Biochemist: How does a small protein grip a patch where greasy aromatic rings lie among polar side chains and exposed backbone? The target is a gammaproteobacterial peptidyl-prolyl cis-trans isomerase: MSSKEDKIKCESVDQLDQIQIVEGLKAKILKKGFGRAAVKGDYAKTNVWLWLYDESSENNRGKFIWESGSSPFEFQLGANQVIKGWDLGVPCMLEGETRELIIDGDLAYGSSGAGEIPPDATLIFVIELLKLTATD

Our starting minibinder, the first template, is: QPKGFPSEKEKLAILKKYPNDIRKATEAAIELLKERYNIDDPTETKGSLYPYKDPESLAENLKFVFKRILEEQANQ

This is the structural model for those sequences.
């Protein structure tokens, strides 16, 4: 449940340093947002970039895998339809925020991999939260 | 180069074709994605599903997206 006008109790990342949200999930704010915080049930429009994590690459961004491009990626937050690292890492993002998530394979595509993502790969997603619309 | 999900223009065109049938609109969007990737075999390895978990999740989200667009249009 999220009612409209619900006050977010996110003591979320509001600093530019990297933090660990849970085992296997790290987050860093790249650009601060100024809008309301995302909650379960929100309809979200985002710009998205995806790389494989590579310890020796600049900013750890290895092979580029995918981006949403000119059409924002749109989804309902917290609906258990995206990889777990997103359901754990996107809540509490502020509208207008850009956040970097480093997601271990266990919270992404695991031992199966997906497309160009090899088994057990750690991923870097950069997510710009463009717009939130409440869905209740 | 990577192909994204249906653009706003593409979604509106699909809804114009199926204005009262979100299920058919969703199926059309999925077929568009299959065609867009099928030239390169987009169902291979399920790579076209980033960041979705699986095809069912993609379908449910597209249905939700179309519902939101229709609701926004009704409120204009």
């Amino acid at each position: 449940m999220s009612s409209k006008e619900d006050k977010i109790k996110c003591e979320s990342v509001d600093q530019l340093d990297q933090i660990q949200i849970v085992e296997g999930l790290k987050a860093k704010i790249l650009k601060k947002g100024f809008g309301r915080a995302a909650v379960k049930g929100d309809y979200a429009k985002t710009n998205v970039w995806l790389w494989l994590y590579d310890e020796s690459s600049e900013n750890n961004r290895g092979k580029f895998i995918w981006e949403s491009g000119s059409s924002p990626f749109e989804f309902q937050l917290g609906a258990n339809q995206v990889i777990k690292g997103w359901d754990l890492g996107v809540p509490c993002m502020l509208e207008g925020e850009t956040r970097e998530l480093i997601i271990d394979g266990d919270l992404a595509y695991g031992s199966s991999g997906a497309g160009e993502i090899p088994p057990d790969a750690t991923l870097i997603f950069v997510i710009e939260l463009l717009k939130l619309t409440a869905t209740d | 180069q990577p192909k994204g999900f249906p653009s706003e223009k593409e979604k509106l065109a699909i809804l114009k074709k199926y204005p009262n049938d979100i299920r058919k609109a969703t199926e059309a969007a999925i077929e568009l994605l299959k065609e867009r990737y099928n030239i390169d075999d987009p169902t291979e390895t399920k790579g076209s599903l980033y960041p979705y978990k699986d095809p069912e999740s993609l379908a449910e989200n597209l249905k939700f997206v179309f519902k939101r667009i229709l609701e926004e249009q009704a409120n204009q």

Structural biologist: It has to cover those rings without leaving buried polar groups unpaired. Every structure and binding verdict here comes from computation, not measurement.

Biochemist: Binder loop residue P51 nestles against target W66, F73, W86 and F125, with a backbone hydrogen bond to I83. Does P51R match, exceed or fall short of the template's binding?

Structural biologist: It is predicted to fall short, with no reliable pose. A long, charged arginine probably suits that aromatic pocket poorly.

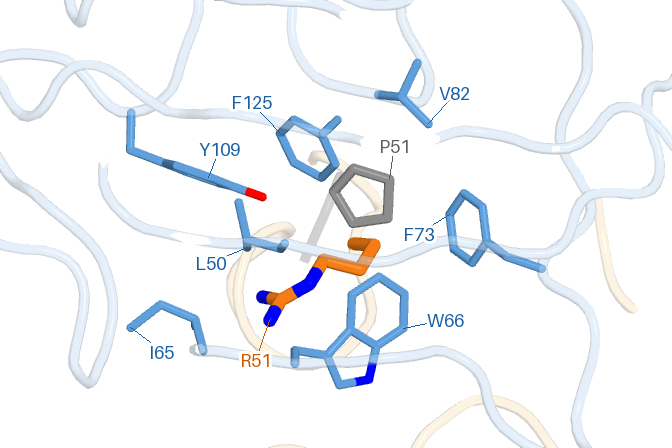
P51R near target W66, F73 and F125, with the old side chain gray, the new one orange and target residues blue. Only one of the repeated predictions is pictured each time, with dashes for its possible hydrogen bonds; the text follows the consensus of the predictions, so the two can differ.

Biochemist: R68, in the binder's third helix, leans on target Y43. Assume we introduce R68K. Does predicted binding drop?

Structural biologist: No, it stays about level. Lysine only grazes target Y43, A134 and T135, so the arginine's packing seems dispensable here. We keep the template.

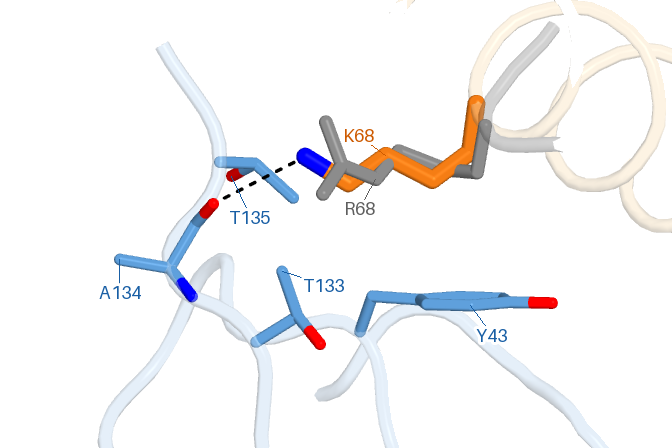
R68K beside target Y43, T133, A134 and T135.

Biochemist: In that helix, E60 brushes target Q81, F64 rests on Y43, Q76 and T135, and V65 on Y43 and E74. True or false: E60P, F64L and V65A together cost binding.

Structural biologist: True, the predicted loss is large, and no convincing pose emerges. Proline may disrupt the helix while the smaller side chains give up packing, but their effects are inseparable.

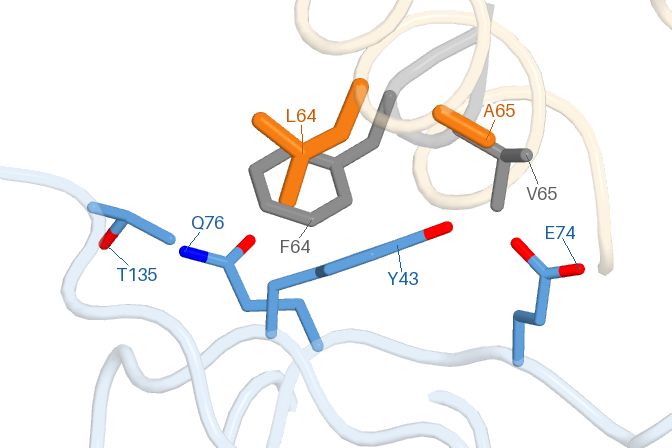
F64L and V65A laid onto the template's pose, near target Y43, E74, Q76 and T135.

Biochemist: Binder S57, early in that helix, sits against target Q81. How does S57T look?

Structural biologist: Poor: predicted binding deteriorates and the pose is uncertain. Threonine keeps the hydroxyl, but its branch may crowd the site or strain the helix.

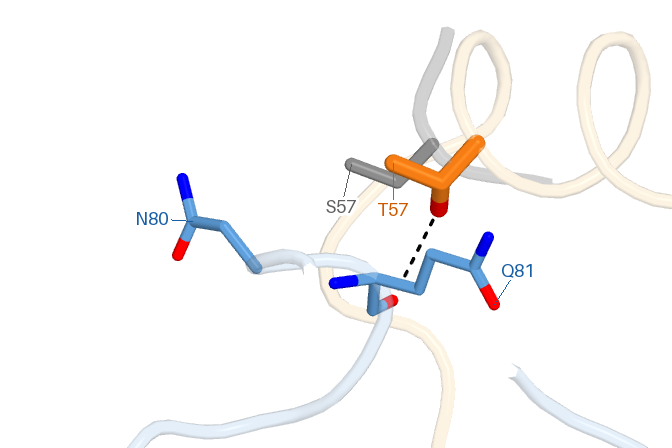
S57T beside target N80 and Q81.

Biochemist: Back to binder F64, lying on target Y43, Q76 and T135. True or false: F64H alone changes binding very little.

Structural biologist: False, predicted binding improves. Histidine still packs on target Y43, bonds to it through its backbone, and hydrogen-bonds to Q76, although binder K11 loses its salt bridge to target E74. A ring with polar atoms plausibly suits these neighbors better. This becomes the template.

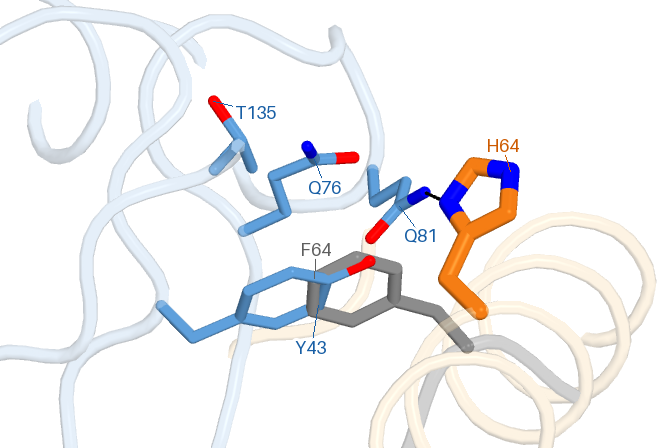
F64H among target Y43, Q76, Q81 and T135.

Biochemist: Binder E8, in the first helix, pairs with target K45 but lies near like-charged E74. In the loop, K46 skims target G115, while K53 packs along N80, Q81 and V82, bonding to N80 and Q81's backbone. Do E8I, K46R and K53H together retain, exceed or fall short of the template's binding?

Structural biologist: They fall far short in the prediction, with no dependable pose. Isoleucine cannot form the salt bridge and histidine lacks lysine's reach; either could contribute.

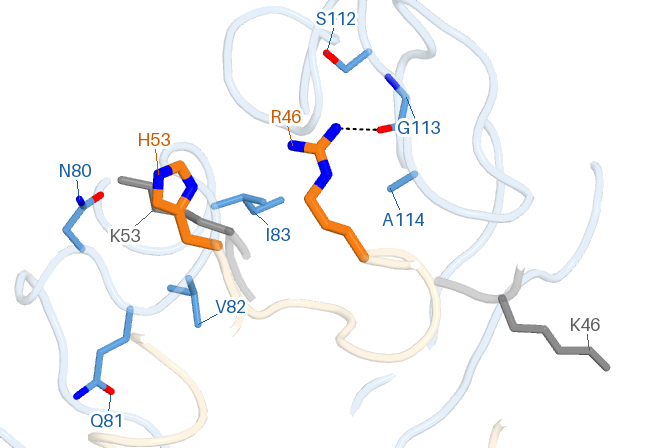
K53H and K46R with target N80, Q81, V82 and S112 to A114.

Biochemist: Suppose binder S57, still against target Q81, takes the substitution S57D. Is binding expected to drop?

Structural biologist: Yes, sharply. Aspartate still touches target Q81, and the K11 salt bridge returns, but binder N61 and H64 lose hydrogen bonds to target Q76. The carboxylate may unsettle the helix's seating.

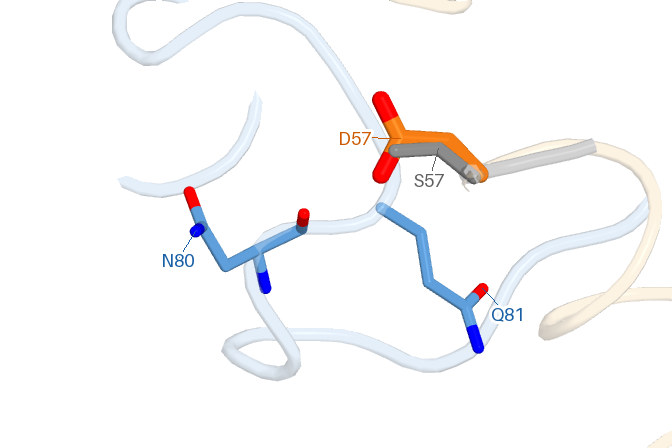
S57D next to target N80 and Q81.

Biochemist: Near the binder's N-terminus, P2 grazes target S70 and F5 covers F73 and E74; binder K53 holds target N80 to V82. True or false: P2K, F5Y and K53R cost binding.

Structural biologist: True, a great deal is predicted to be lost. K2 makes no lasting contact, and Y5 adds a bond to target E74's backbone. R53 still bonds to target N80 but loses the backbone pairing with Q81, a possible cause this mutant cannot isolate.

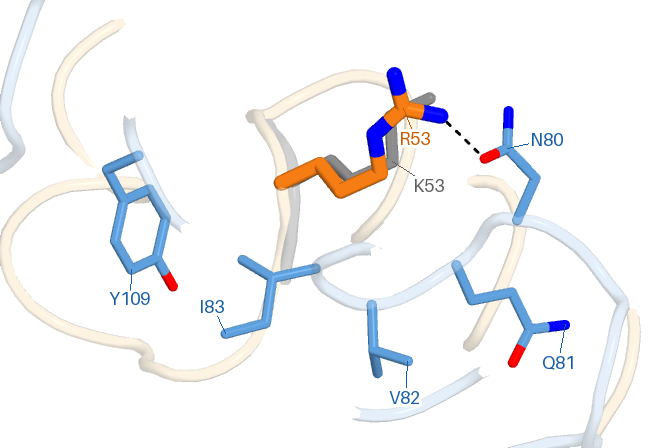
K53R near target N80 to I83 and Y109.

Biochemist: Binder loop residue Y52 packs on target F73, and its backbone bonds to Y109. How does Y52V look?

Structural biologist: Promising: predicted binding improves. Valine keeps both interactions, while binder N61 gains contact with target F73 and a bond to Q81, though some packing elsewhere goes. Perhaps the smaller side chain lets the helix settle closer. We carry Y52V forward.

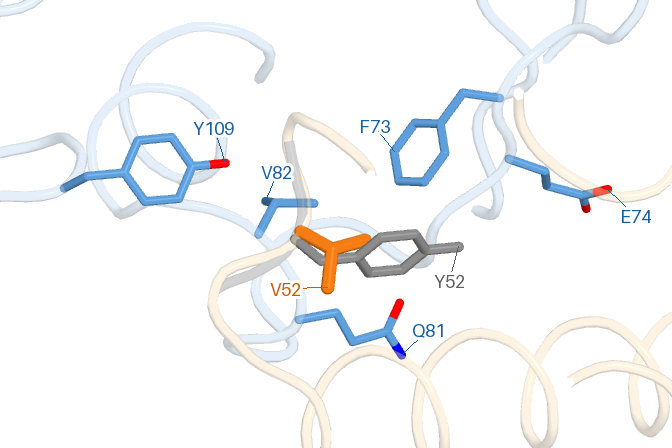
Y52V among target F73, E74, Q81, V82 and Y109.

Biochemist: True or false: S57G, removing the binder side chain that meets target Q81, changes little.

Structural biologist: False, modelled binding deteriorates. Glycine hardly reaches target N80 and Q81, and binder H64 loses its backbone bond to target Y43. Serine may offer enough contact without excess bulk or charge.

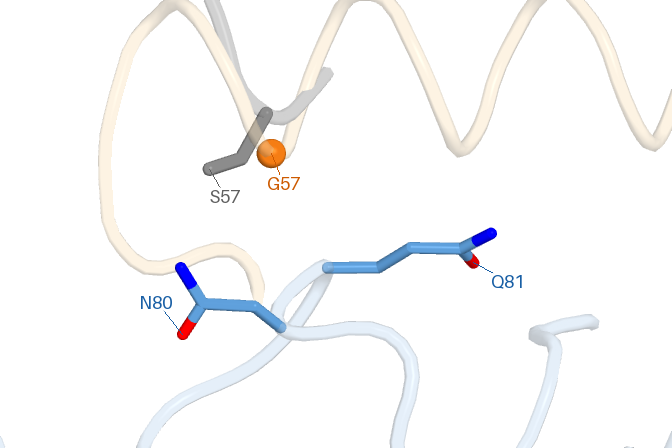
S57G alongside target N80 and Q81.

Biochemist: Binder P51 now contacts target F73, V82, W86 and F125, with backbone bonds to I83 and Y109. Does P51D retain, exceed or fall short of that binding?

Structural biologist: The prediction puts it far short, without a trustworthy pose. Both charges fare poorly here, suggesting the pocket prefers a compact, nonpolar ring.

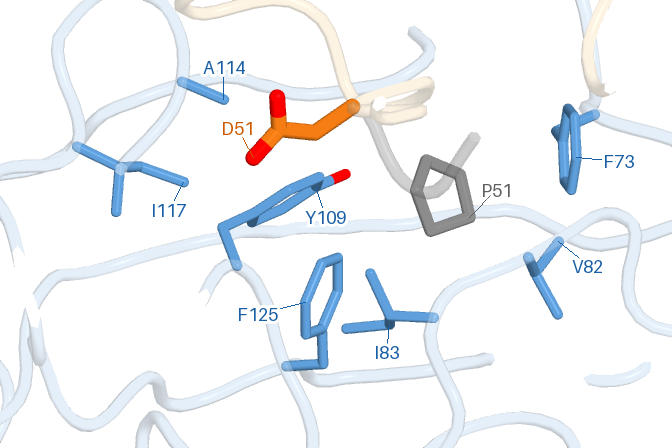
P51D laid onto the template's pose, near target F73, V82, I83, Y109 and F125.

Biochemist: Binder N61, in the third helix, packs on target F73 and Q81 and hydrogen-bonds to Q81 and E74's backbone. With N61F, does predicted binding drop?

Structural biologist: Yes, steeply, and no pose is convincing. Phenylalanine cannot replace the amide's hydrogen bonds and is probably too bulky.

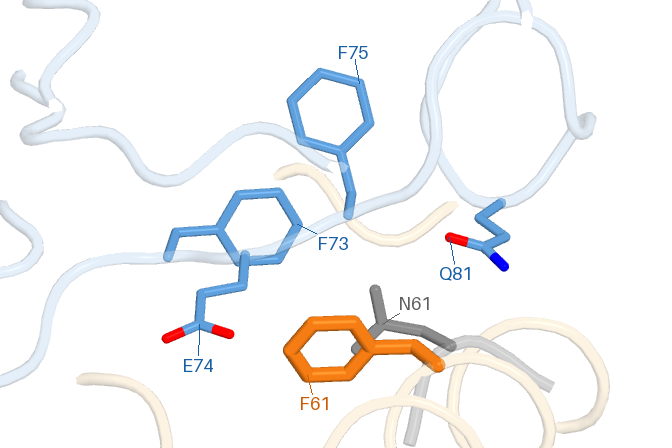
N61F near target F73, E74, F75 and Q81.

Biochemist: Farther along that helix, E72 just brushes target T133. True or false: E72G costs binding.

Structural biologist: True, predicted binding falls. Glycine makes no steady contact, and binder H64 even regains its bond to target Q76, so contacts explain little. Glycine may weaken the helix.

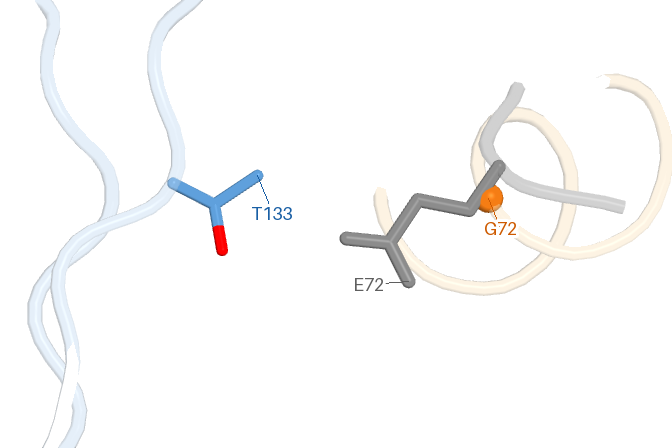
E72G beside target T133.

Biochemist: Binder E8 sits near target E74, and loop residue S48 grazes W66 and G115. Binder Y50 packs on target L50, I65, W66, Y109, A114 and I117, bonding to the backbone of A114 and E116. How do E8D, S48N and Y50F look together?

Structural biologist: Favorable: predicted binding improves. D8 forms a salt bridge with target K45, though still near E74, and N48's backbone bonds to W66. F50 trades tyrosine's contacts for packing on target F73 and a backbone bond to Y109. Binder K11 also pairs with target E74 again. The gain may reflect a reseated loop or better charge pairing; no substitution earns sole credit. All three enter the template.

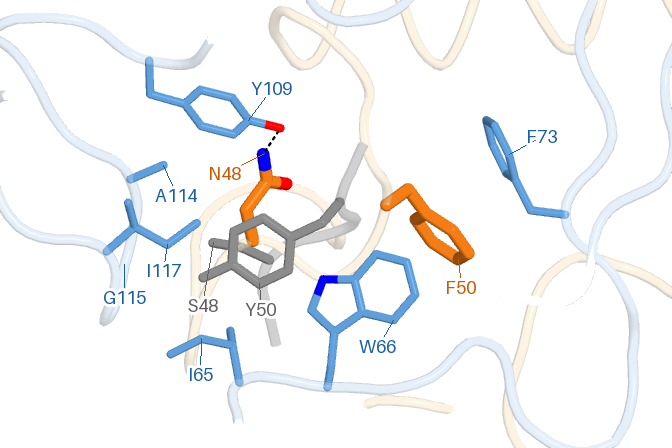
Y50F and S48N near target I65, W66, F73, Y109, A114 and I117.

Biochemist: Binder K11, in the first helix, pairs with target E74, loop residue G47 skims W66 and A114, and F50 rests on F73. True or false: K11W, G47L and F50T change binding very little.

Structural biologist: False, it is predicted to deteriorate badly. W11 and L47 find no steady partners, T50 packs instead on target L50, Y109 and F125, and binder D8 loses target K45. Losing salt bridges and an aromatic ring could both matter.

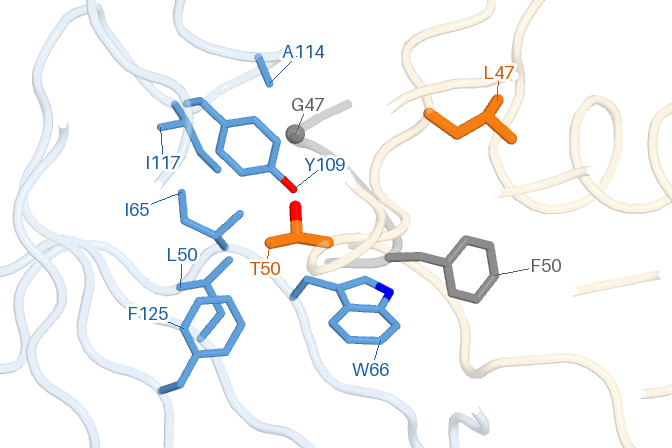
F50T and G47L near target L50, I65, W66, Y109 and F125.

Biochemist: Binder E44, in the loop, and E56, in the third helix, lightly touch target G115 and Q81 respectively, while F50 lies on target F73. Do E44F, F50D and E56R retain, exceed or fall short of the template's binding?

Structural biologist: They are predicted to fall far short, with no credible pose. A carboxylate among aromatic rings is my suspect, though its companions could contribute.

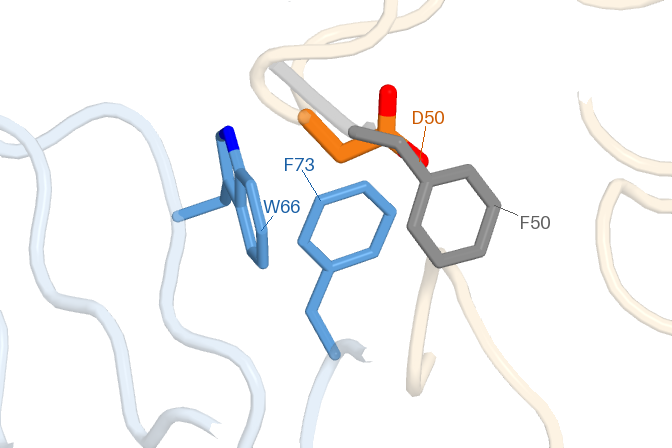
F50D beside target W66 and F73.

Biochemist: Binder E44 and G47 only graze the target, at G115 and at W66 and A114, while S57 now hydrogen-bonds to target Q81. Assume E44H, G47M and S57K. Does binding drop?

Structural biologist: Yes, it is predicted to drop, and the pose shifts. H44 and M47 make no lasting contacts. K57 packs on target N80 and Q81 without the hydrogen bond, and binder F50 leaves target F73. That fits a preference for serine, without isolating it.

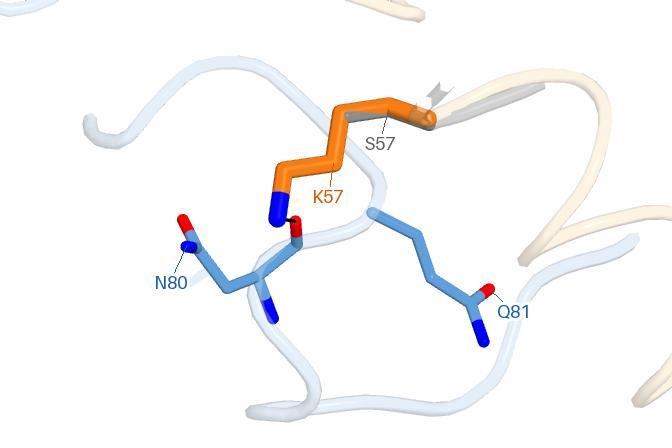
S57K against target N80 and Q81.

Biochemist: Which design comes out best overall?

Structural biologist: The template carrying E8D, S48N, Y50F, Y52V and F64H, with a confidently modelled interface and far better predicted binding than the start: QPKGFPSDKEKLAILKKYPNDIRKATEAAIELLKERYNIDDPTETKGNLFPVKDPESLAENLKHVFKRILEEQANQ

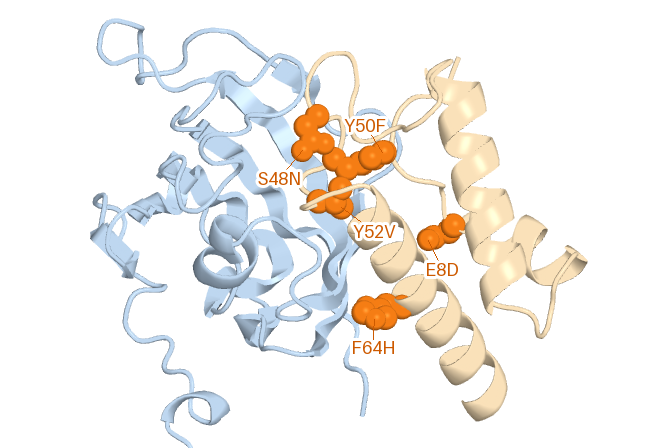
The final complex, with the target pale blue, the binder pale orange and side chains differing from the start as orange spheres.

Biochemist: So what does this target want?

Structural biologist: The predictions favor a nonpolar loop over its aromatic patch: proline at binder position 51 in the pocket of target W66, F73, W86 and F125, flanked by valine at 52 and, less certainly, phenylalanine at 50. Backbone bonds to target Q81, I83 and Y109 secure that loop, with binder K53 alongside target N80.

On the helix, they favor polar partners: serine at 57 for target Q81, asparagine at 61 for the backbone of E74 and Q76, and histidine at 64 for Y43 and Q76. Position 68 tolerates arginine or lysine. Binder F5 covers target F73, while D8 and K11 pair with target K45 and E74, though none is tested alone.

They disfavor charge at binder position 51, a bulky hydrophobe at 61, every replacement tried at 57, and glycine at 72.